Our target was the DUF1488 domain-containing protein from the Sinorhizobium/Ensifer group.

Target sequence: MTKKLDWIVSAAVRYHGVTFSVPRPGRHDEILRPLYQLNAAAAVNGEEGFLTRTGHFLDRREAKRLAVEAGQFRKSARPETDELYTEDLW

Starting minibinder: DNSSSEVKRAIIELKRGGEVVAIIEFELEGDVLFTKITDVETGLIVFGDKELSEEKLKKARKALDDKAFSEKVIDIDDKENPLKTALEIAKALQ

The two are predicted to dock like this:
């Protein structure tokens, strides 16, 4: 319960210090499609992850740990791994 | 009045035909400029933070103290991409 003030709020892509995001229930392809038109290098080489309510970018593994800890992880058709995907959340 | 605060802020709205299509929010805390851009059309939200050089910090402070800039509404035409335009405006302070 010590992390009750932080949880996953957005899918995100981070590239060279810039974070592109869409809030829940958005998915990474909703970032990558328009991003490719704007900056193809960011879309191709950007790190896919998540944003928290407090503004932190987490990679998929860090985000999985937070999502489980915060009670956000949900069983889905996708096989469970140590990486978080938006299908696991919404 | 929050002028005693060490944090300076601005909100710039981009409009097309009277509708807000993008929002740029700046927050200057110390020598770090935080930028948030919301593209209303796509739902994309862009965050950036950058530690400014002394020259750029002086420029940013002046811009953020100017109400004509820090509360500006900018009309864009049908051919302009709201996110691209917002990013160009933000780059001018970085």
């Amino acid at each position: 319960m010590t992390k009750k003030l932080d949880w996953i709020v957005s899918a995100a892509v981070r590239y060279h210090g810039v974070t592109f995001s869409v809030p829940r229930p958005g998915r990474h392809d909703e970032i990558l499609r328009p991003l490719y038109q704007l900056n193809a290098a960011a879309a191709v080489n950007g790190e896919e992850g998540f944003l928290t309510r407090t503004g932190h970018f987490l990679d998929r593994r860090e985000a999985k740990r937070l999502a489980v800890e915060a009670g956000q992880f949900r069983k889905s058709a996708r096989p469970e791994t140590d990486e978080l995907y938006t299908e696991d959340l919404w | 009045d929050n002028s005693s605060s060490e944090v300076k802020r601005a909100i710039i709205e981009l409009k097309r035909g009277g509708e807000v299509v993008a929002i740029i929010e700046f927050e200057l805390e110390g020598d770090v400029l935080f930028t948030k851009i919301t593209d209303v059309e796509t739902g994309l939200i862009v965050f950036g933070d950058k530690e400014l050089s002394e020259e750029k910090l002086k420029k940013a402070r002046k811009a953020l103290d100017d109400k004509a800039f820090s509360e500006k509404v900018i009309d864009i035409d049908d051919k302009e991409n709201p996110l691209k335009t917002a990013l160009e405006i933000a780059k001018a302070l970085q």

Every structure and every change in binding here came from computational prediction, with nothing measured in the lab.

## Mutant 1: L44E

Let's begin in the binder's fourth strand with L44E, which was predicted to be very harmful. The leucine had rested against the target's F20 and I31, and with glutamate the binder could no longer be placed confidently. Burying a charge among those nonpolar side chains was probably too costly.

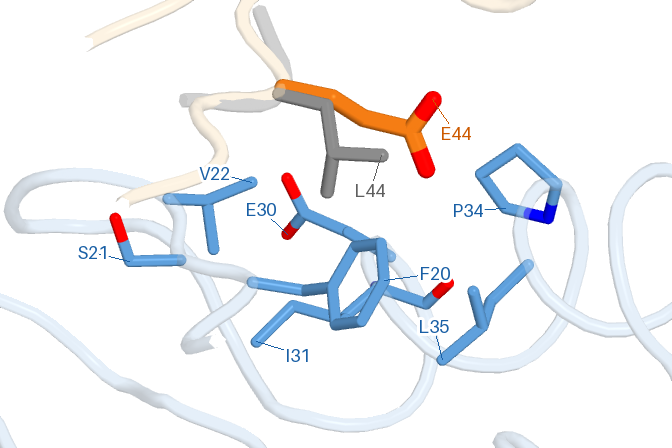
L44E laid onto the earlier pose, with the old side chain gray, the new one orange, and target residues including F20, I31 and P34 blue. Dashes in these pictures mark polar contacts in a single prediction; some don't hold up in repeat predictions, and the text doesn't count them.

## Mutant 2: V46L

Two residues along, V46L was also predicted to be severely harmful. Valine had leaned on the target's F20, while leucine left the binding arrangement uncertain. Both are hydrophobic, but leucine reaches farther, so space may have been the problem.

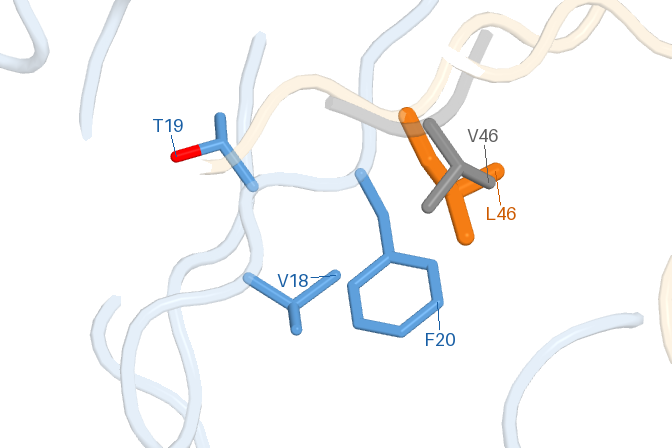
V46L beside target residues V18, T19 and F20.

## Mutant 3: V46E

The prediction for V46E was very harmful too. The valine's contact with target F20 gave way to a complex that could not be modelled reliably. Glutamate brought both length and charge, neither likely to suit a snug spot against an aromatic ring.

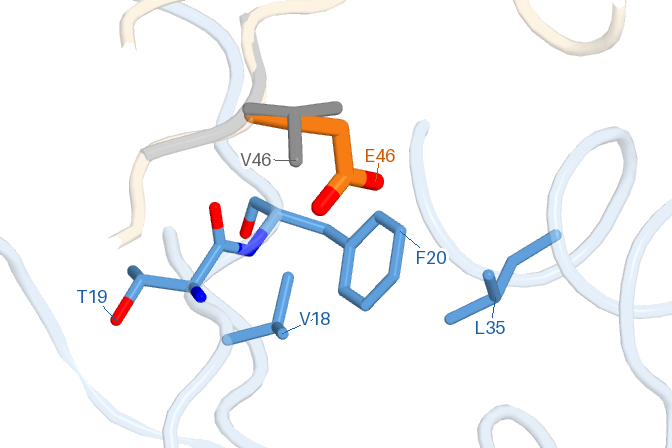
V46E laid onto the earlier pose, near target residues V18, T19, F20 and L35.

## Mutant 4: D49F

Farther down the strand, D49F was predicted to be harmful. Aspartate had only grazed the target's R14 and G17, and the mutant had no dependable placement. Perhaps a weak attraction to the arginine was lost, but such faint contacts could not settle the cause.

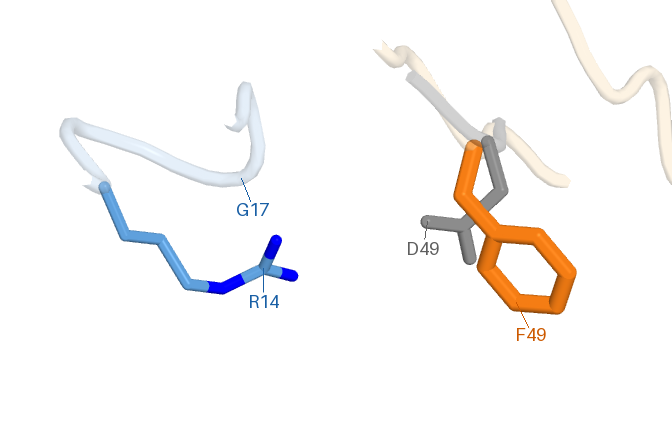
D49F laid onto the earlier pose, with target residues R14 and G17.

## Mutant 5: F47S

Next came F47S, predicted to be very helpful, and it became the working design. Phenylalanine, also on the fourth strand, had touched the target's L51 while its backbone hydrogen-bonded to that of target T19. Serine kept the bond and gave up L51. Nearby, binder I45 lost a hydrogen bond to target S21, though their backbones stayed paired.

Why would losing contacts help? A small polar side chain may have let the strands settle together more comfortably, but the contacts alone did not explain the gain.

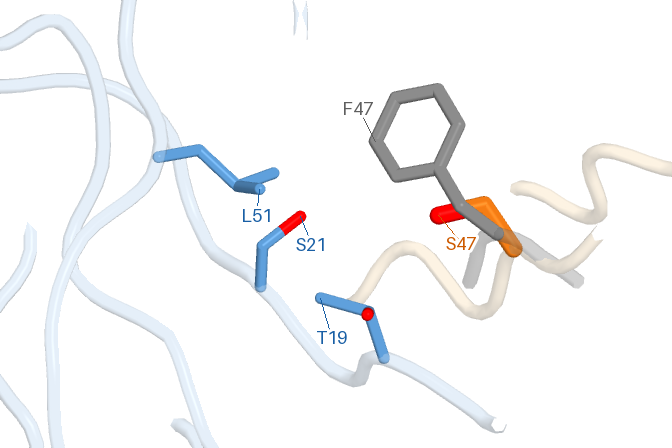
F47S with target residues T19, S21 and L51.

## Mutant 6: I45D

On that new background, I45D was predicted to be harmful. Isoleucine and aspartate both made the backbone hydrogen bond to target S21. Aspartate is generally a poor strand former, so it may have unsettled the strand presenting that bond.

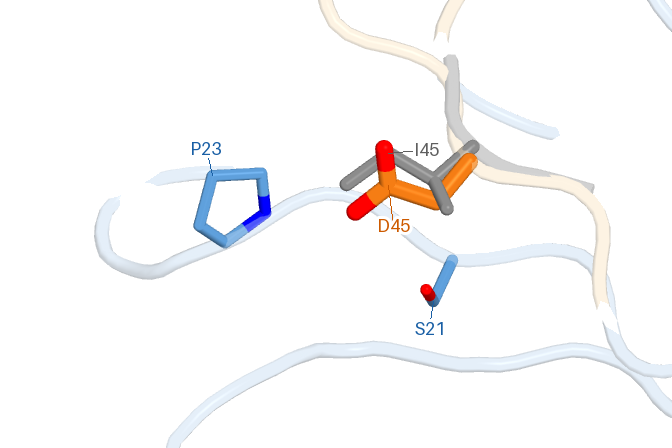
I45D beside target residues S21 and P23.

## Mutant 7: V46A

V46A came out as harmless in the prediction, with no real gain, so the working design kept valine. Alanine still reached the target's F20, although binder L87 lost touch with target L38. Apparently a smaller nonpolar side chain was enough here.

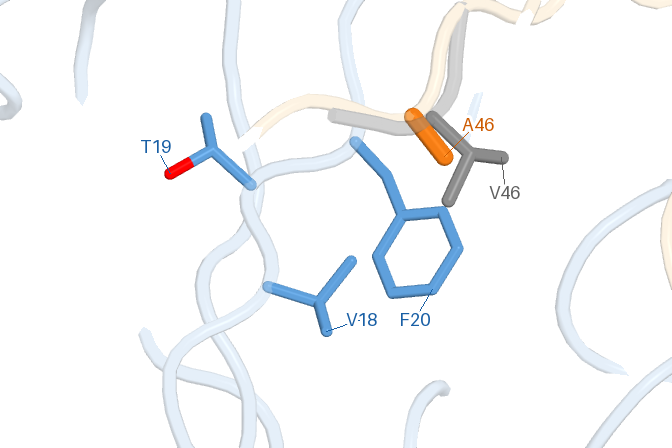
V46A near target residues V18, T19 and F20.

## Mutant 8: L83F

Over in the binder's third helix, L83F was predicted to be strongly harmful. Phenylalanine met target L38 as leucine had, but binder L87 no longer did. The bulky ring may have shifted how the helix sat. Notice, though, that V46A had shed the same contact without penalty, so that loss was hardly a full explanation.

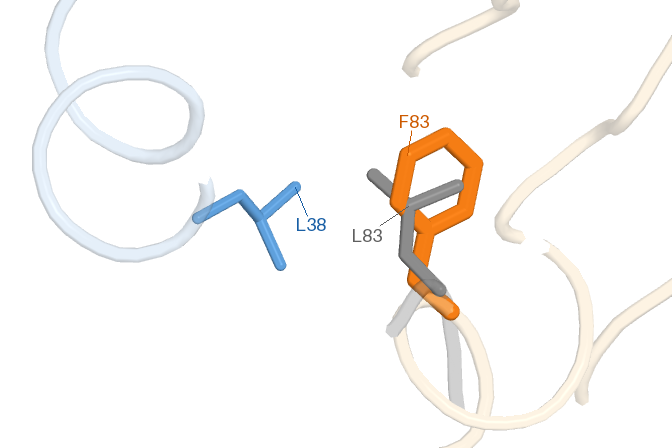
L83F against target residue L38.

## Mutant 9: V46L

V46L returned, now alongside S47, and was again predicted to be very harmful. This time leucine could be seen contacting target F20, just as valine did. Keeping a contact evidently did not guarantee a good fit, and with alanine tolerated, crowding remained the plausible reading.

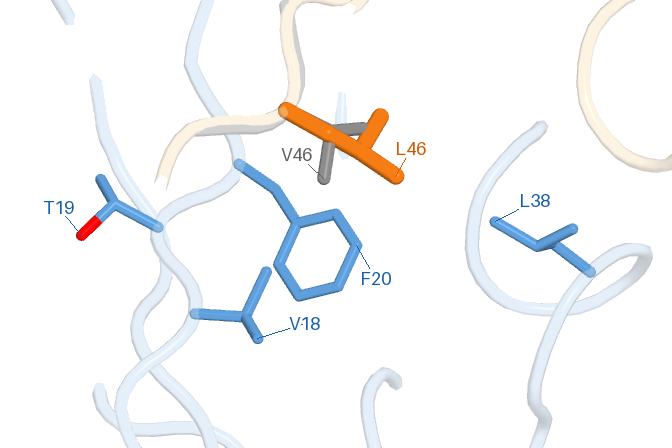
V46L with target residues V18, T19, F20 and L38.

## Mutant 10: L44G

Removing a side chain with L44G was predicted to be severely harmful. In the working design, leucine had nestled among the target's F20, I31 and P34; with glycine, no convincing complex emerged. Glycine presumably left that hydrophobic patch uncovered and made the strand floppier.

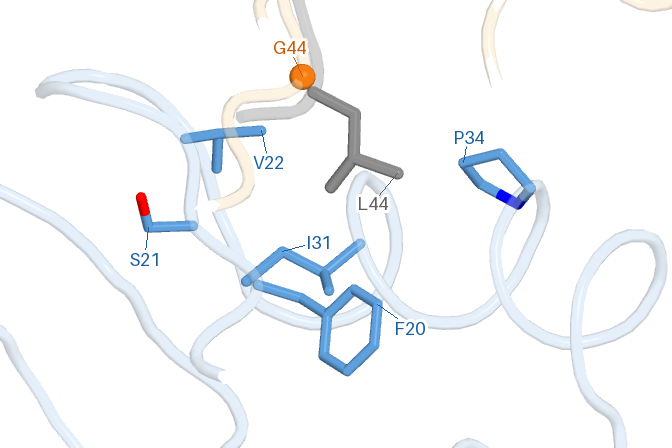
L44G laid onto the earlier pose, near target residues including F20, I31 and P34.

## Mutant 11: I45V

I45V was predicted to be harmless, leaving things about level, and isoleucine stayed. The backbone bond to target S21 survived the swap. Valine and isoleucine both branch at the beta carbon, right beside the backbone, and that strand-friendly shape may have been what counted.

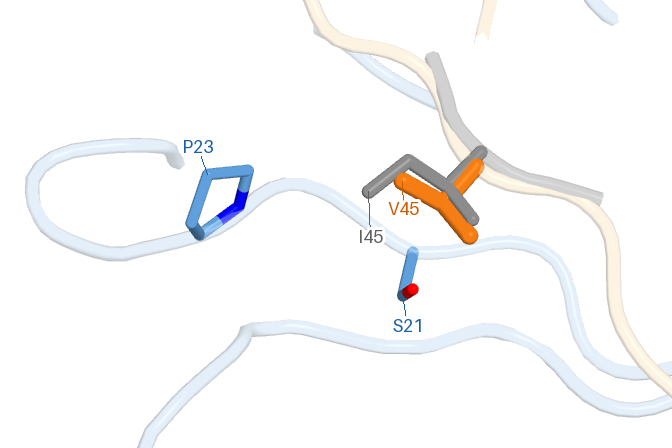
I45V next to target residues S21 and P23.

## Mutant 12: L44F

With L44F, the predicted effect was very harmful. Phenylalanine retained leucine's contacts with target F20, I31 and P34, and even added V22. Touching more of the target did not pay, possibly because the rigid ring was too large for the space between the target's strand and helix.

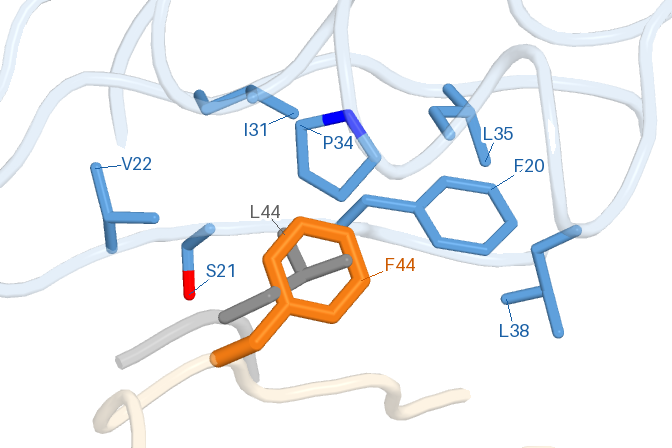
L44F among target residues including F20, V22, I31 and P34.

## Mutant 13: G43I

One step earlier in the strand, G43I was predicted to be highly harmful. Glycine had brushed the target's S21, V22 and P23, and isoleucine brushed only S21 and V22. That small difference explained little. The binder may have needed glycine's compactness or its unusual backbone freedom.

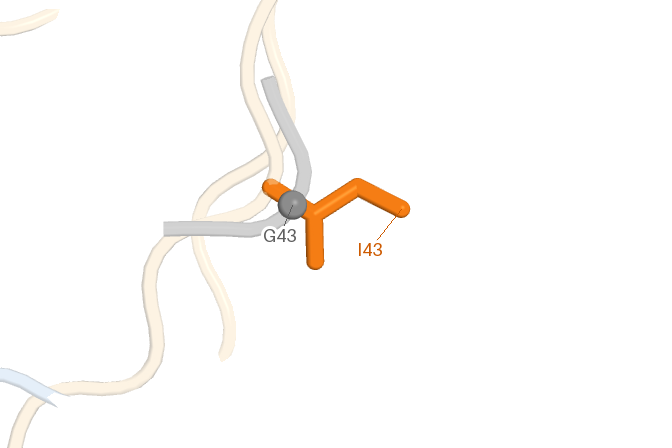
G43I, with no target residue close enough to be drawn.

## Mutant 14: I45L

I45L was predicted to be very harmful. The backbone bond to target S21 remained, so the contacts offered no explanation. Leucine has the same atoms as isoleucine but branches one carbon farther out. Set beside the tolerated valine, this suggested that beta branching mattered more than hydrophobicity alone.

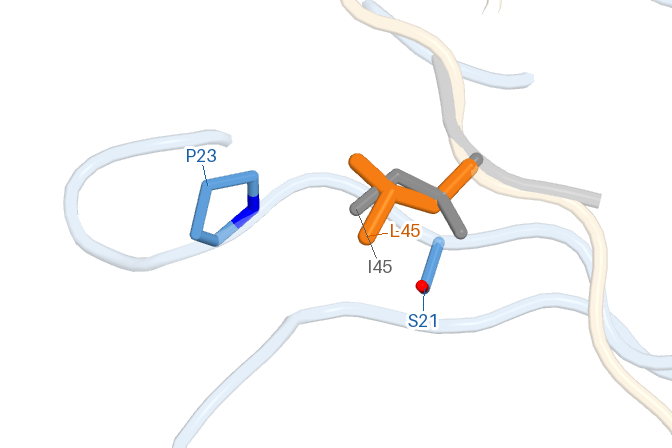
I45L near target residues S21 and P23.

## Mutant 15: I45Y

At the same position, I45Y was harmful by prediction, though less so than leucine. Tyrosine preserved the backbone bond to target S21 and reached target P23. Meanwhile, binder L44 picked up target S21 and lost P34. The ring may have gained its own contact at the price of displacing its neighbor, and it too lacked beta branching.

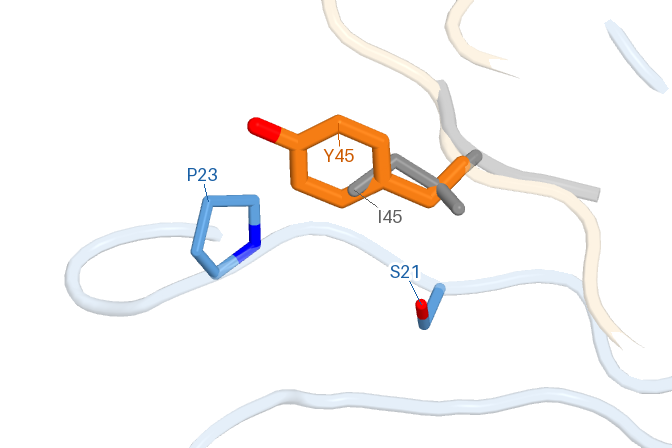
I45Y with target residues S21 and P23.

## Mutant 16: L44T

L44T was predicted to be strongly harmful. Where leucine had sat against target F20, I31 and P34, threonine left the binder without a trustworthy position. Threonine suits strands, but it was probably too small and polar for this greasy surface.

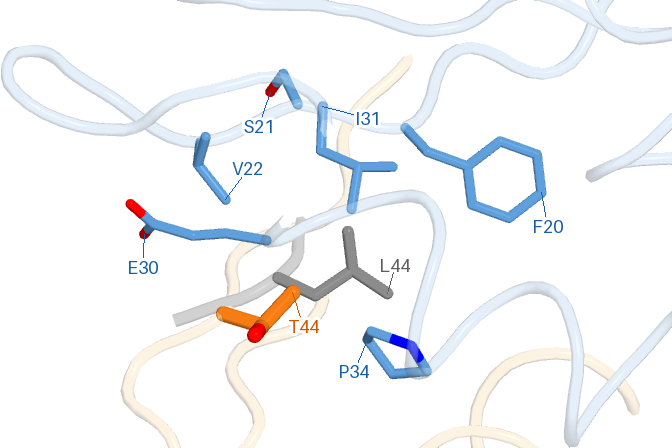
L44T laid onto the earlier pose, with target residues including F20, V22, I31 and P34.

## Mutant 17: L44I

L44I was predicted to be helpful, and it joined F47S in the working design. Leucine had contacted target F20, I31 and P34; isoleucine kept P34 and traded the others for V22. Binder L87 also came away from target L38. Isoleucine may have succeeded by combining leucine's size and hydrophobicity with a strand-favoring branch, since that branch had not been enough in threonine.

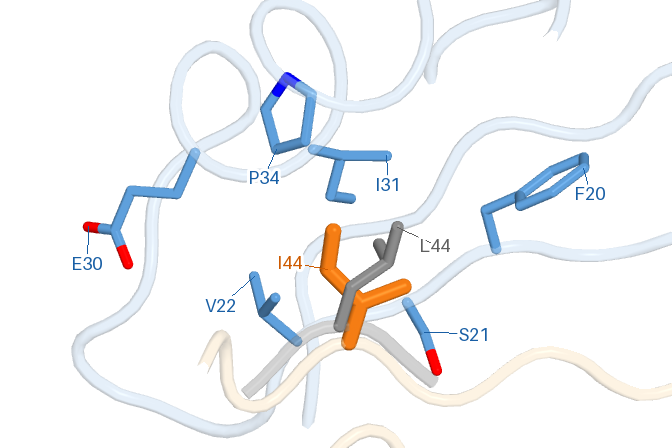
L44I among target residues including F20, V22, I31 and P34.

## Mutant 18: L83V

Back on the third helix, L83V was predicted to be harmful, and leucine was retained. Valine still touched target L38, but its shorter reach or weaker liking for helices may have worsened the fit. Both a larger and a smaller side chain had now fallen short of leucine.

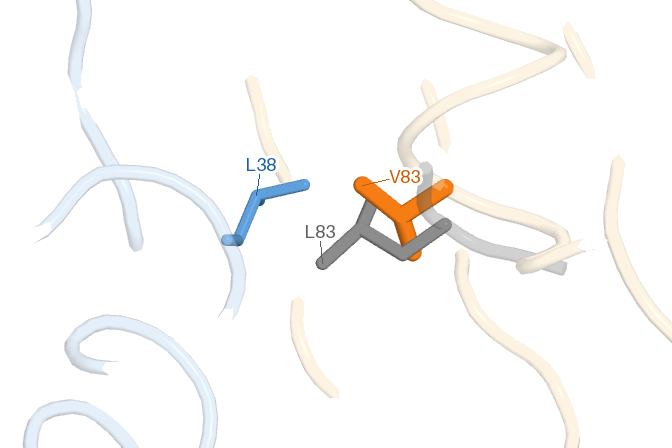
L83V beside target residue L38.

## The final design

The best design overall carried L44I+F47S. It was predicted to be a large improvement on the start, with a confidently modelled interface.

Final sequence: DNSSSEVKRAIIELKRGGEVVAIIEFELEGDVLFTKITDVETGIIVSGDKELSEEKLKKARKALDDKAFSEKVIDIDDKENPLKTALEIAKALQ

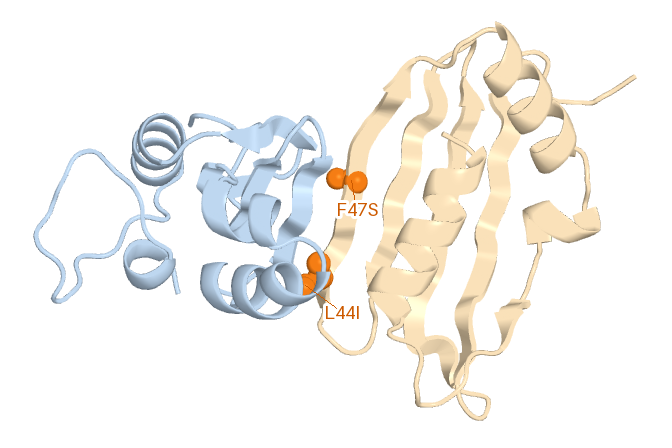
The final complex, with the target pale blue, the binder pale orange, and the side chains changed by L44I+F47S as orange spheres.

So what did this target want from a binder? The predictions favored a strand paired with the target's own, through backbone hydrogen bonds from binder I45 to target S21 and from binder S47 to target T19. They preferred beta-branched isoleucine or valine at 45 over leucine, tyrosine or aspartate, and much preferred small, polar serine to phenylalanine at 47.

Around that pairing, they favored hydrophobic side chains of the right size. Binder position 44 did best with isoleucine against target V22 and P34, followed by leucine, and badly with glutamate, threonine, glycine or phenylalanine. Position 46 called for valine or alanine against target F20, with the longer side chains disfavored. On the binder's helix, L83 and K84 rested on target L38; leucine was the best option tried at 83, while 84 was never varied.

Finally, the predictions favored keeping the binder's G43 and D49, though each faced only one alternative. They argued against acidic residues at 44 through 46 and against added bulk at the interface, even when it brought new contacts.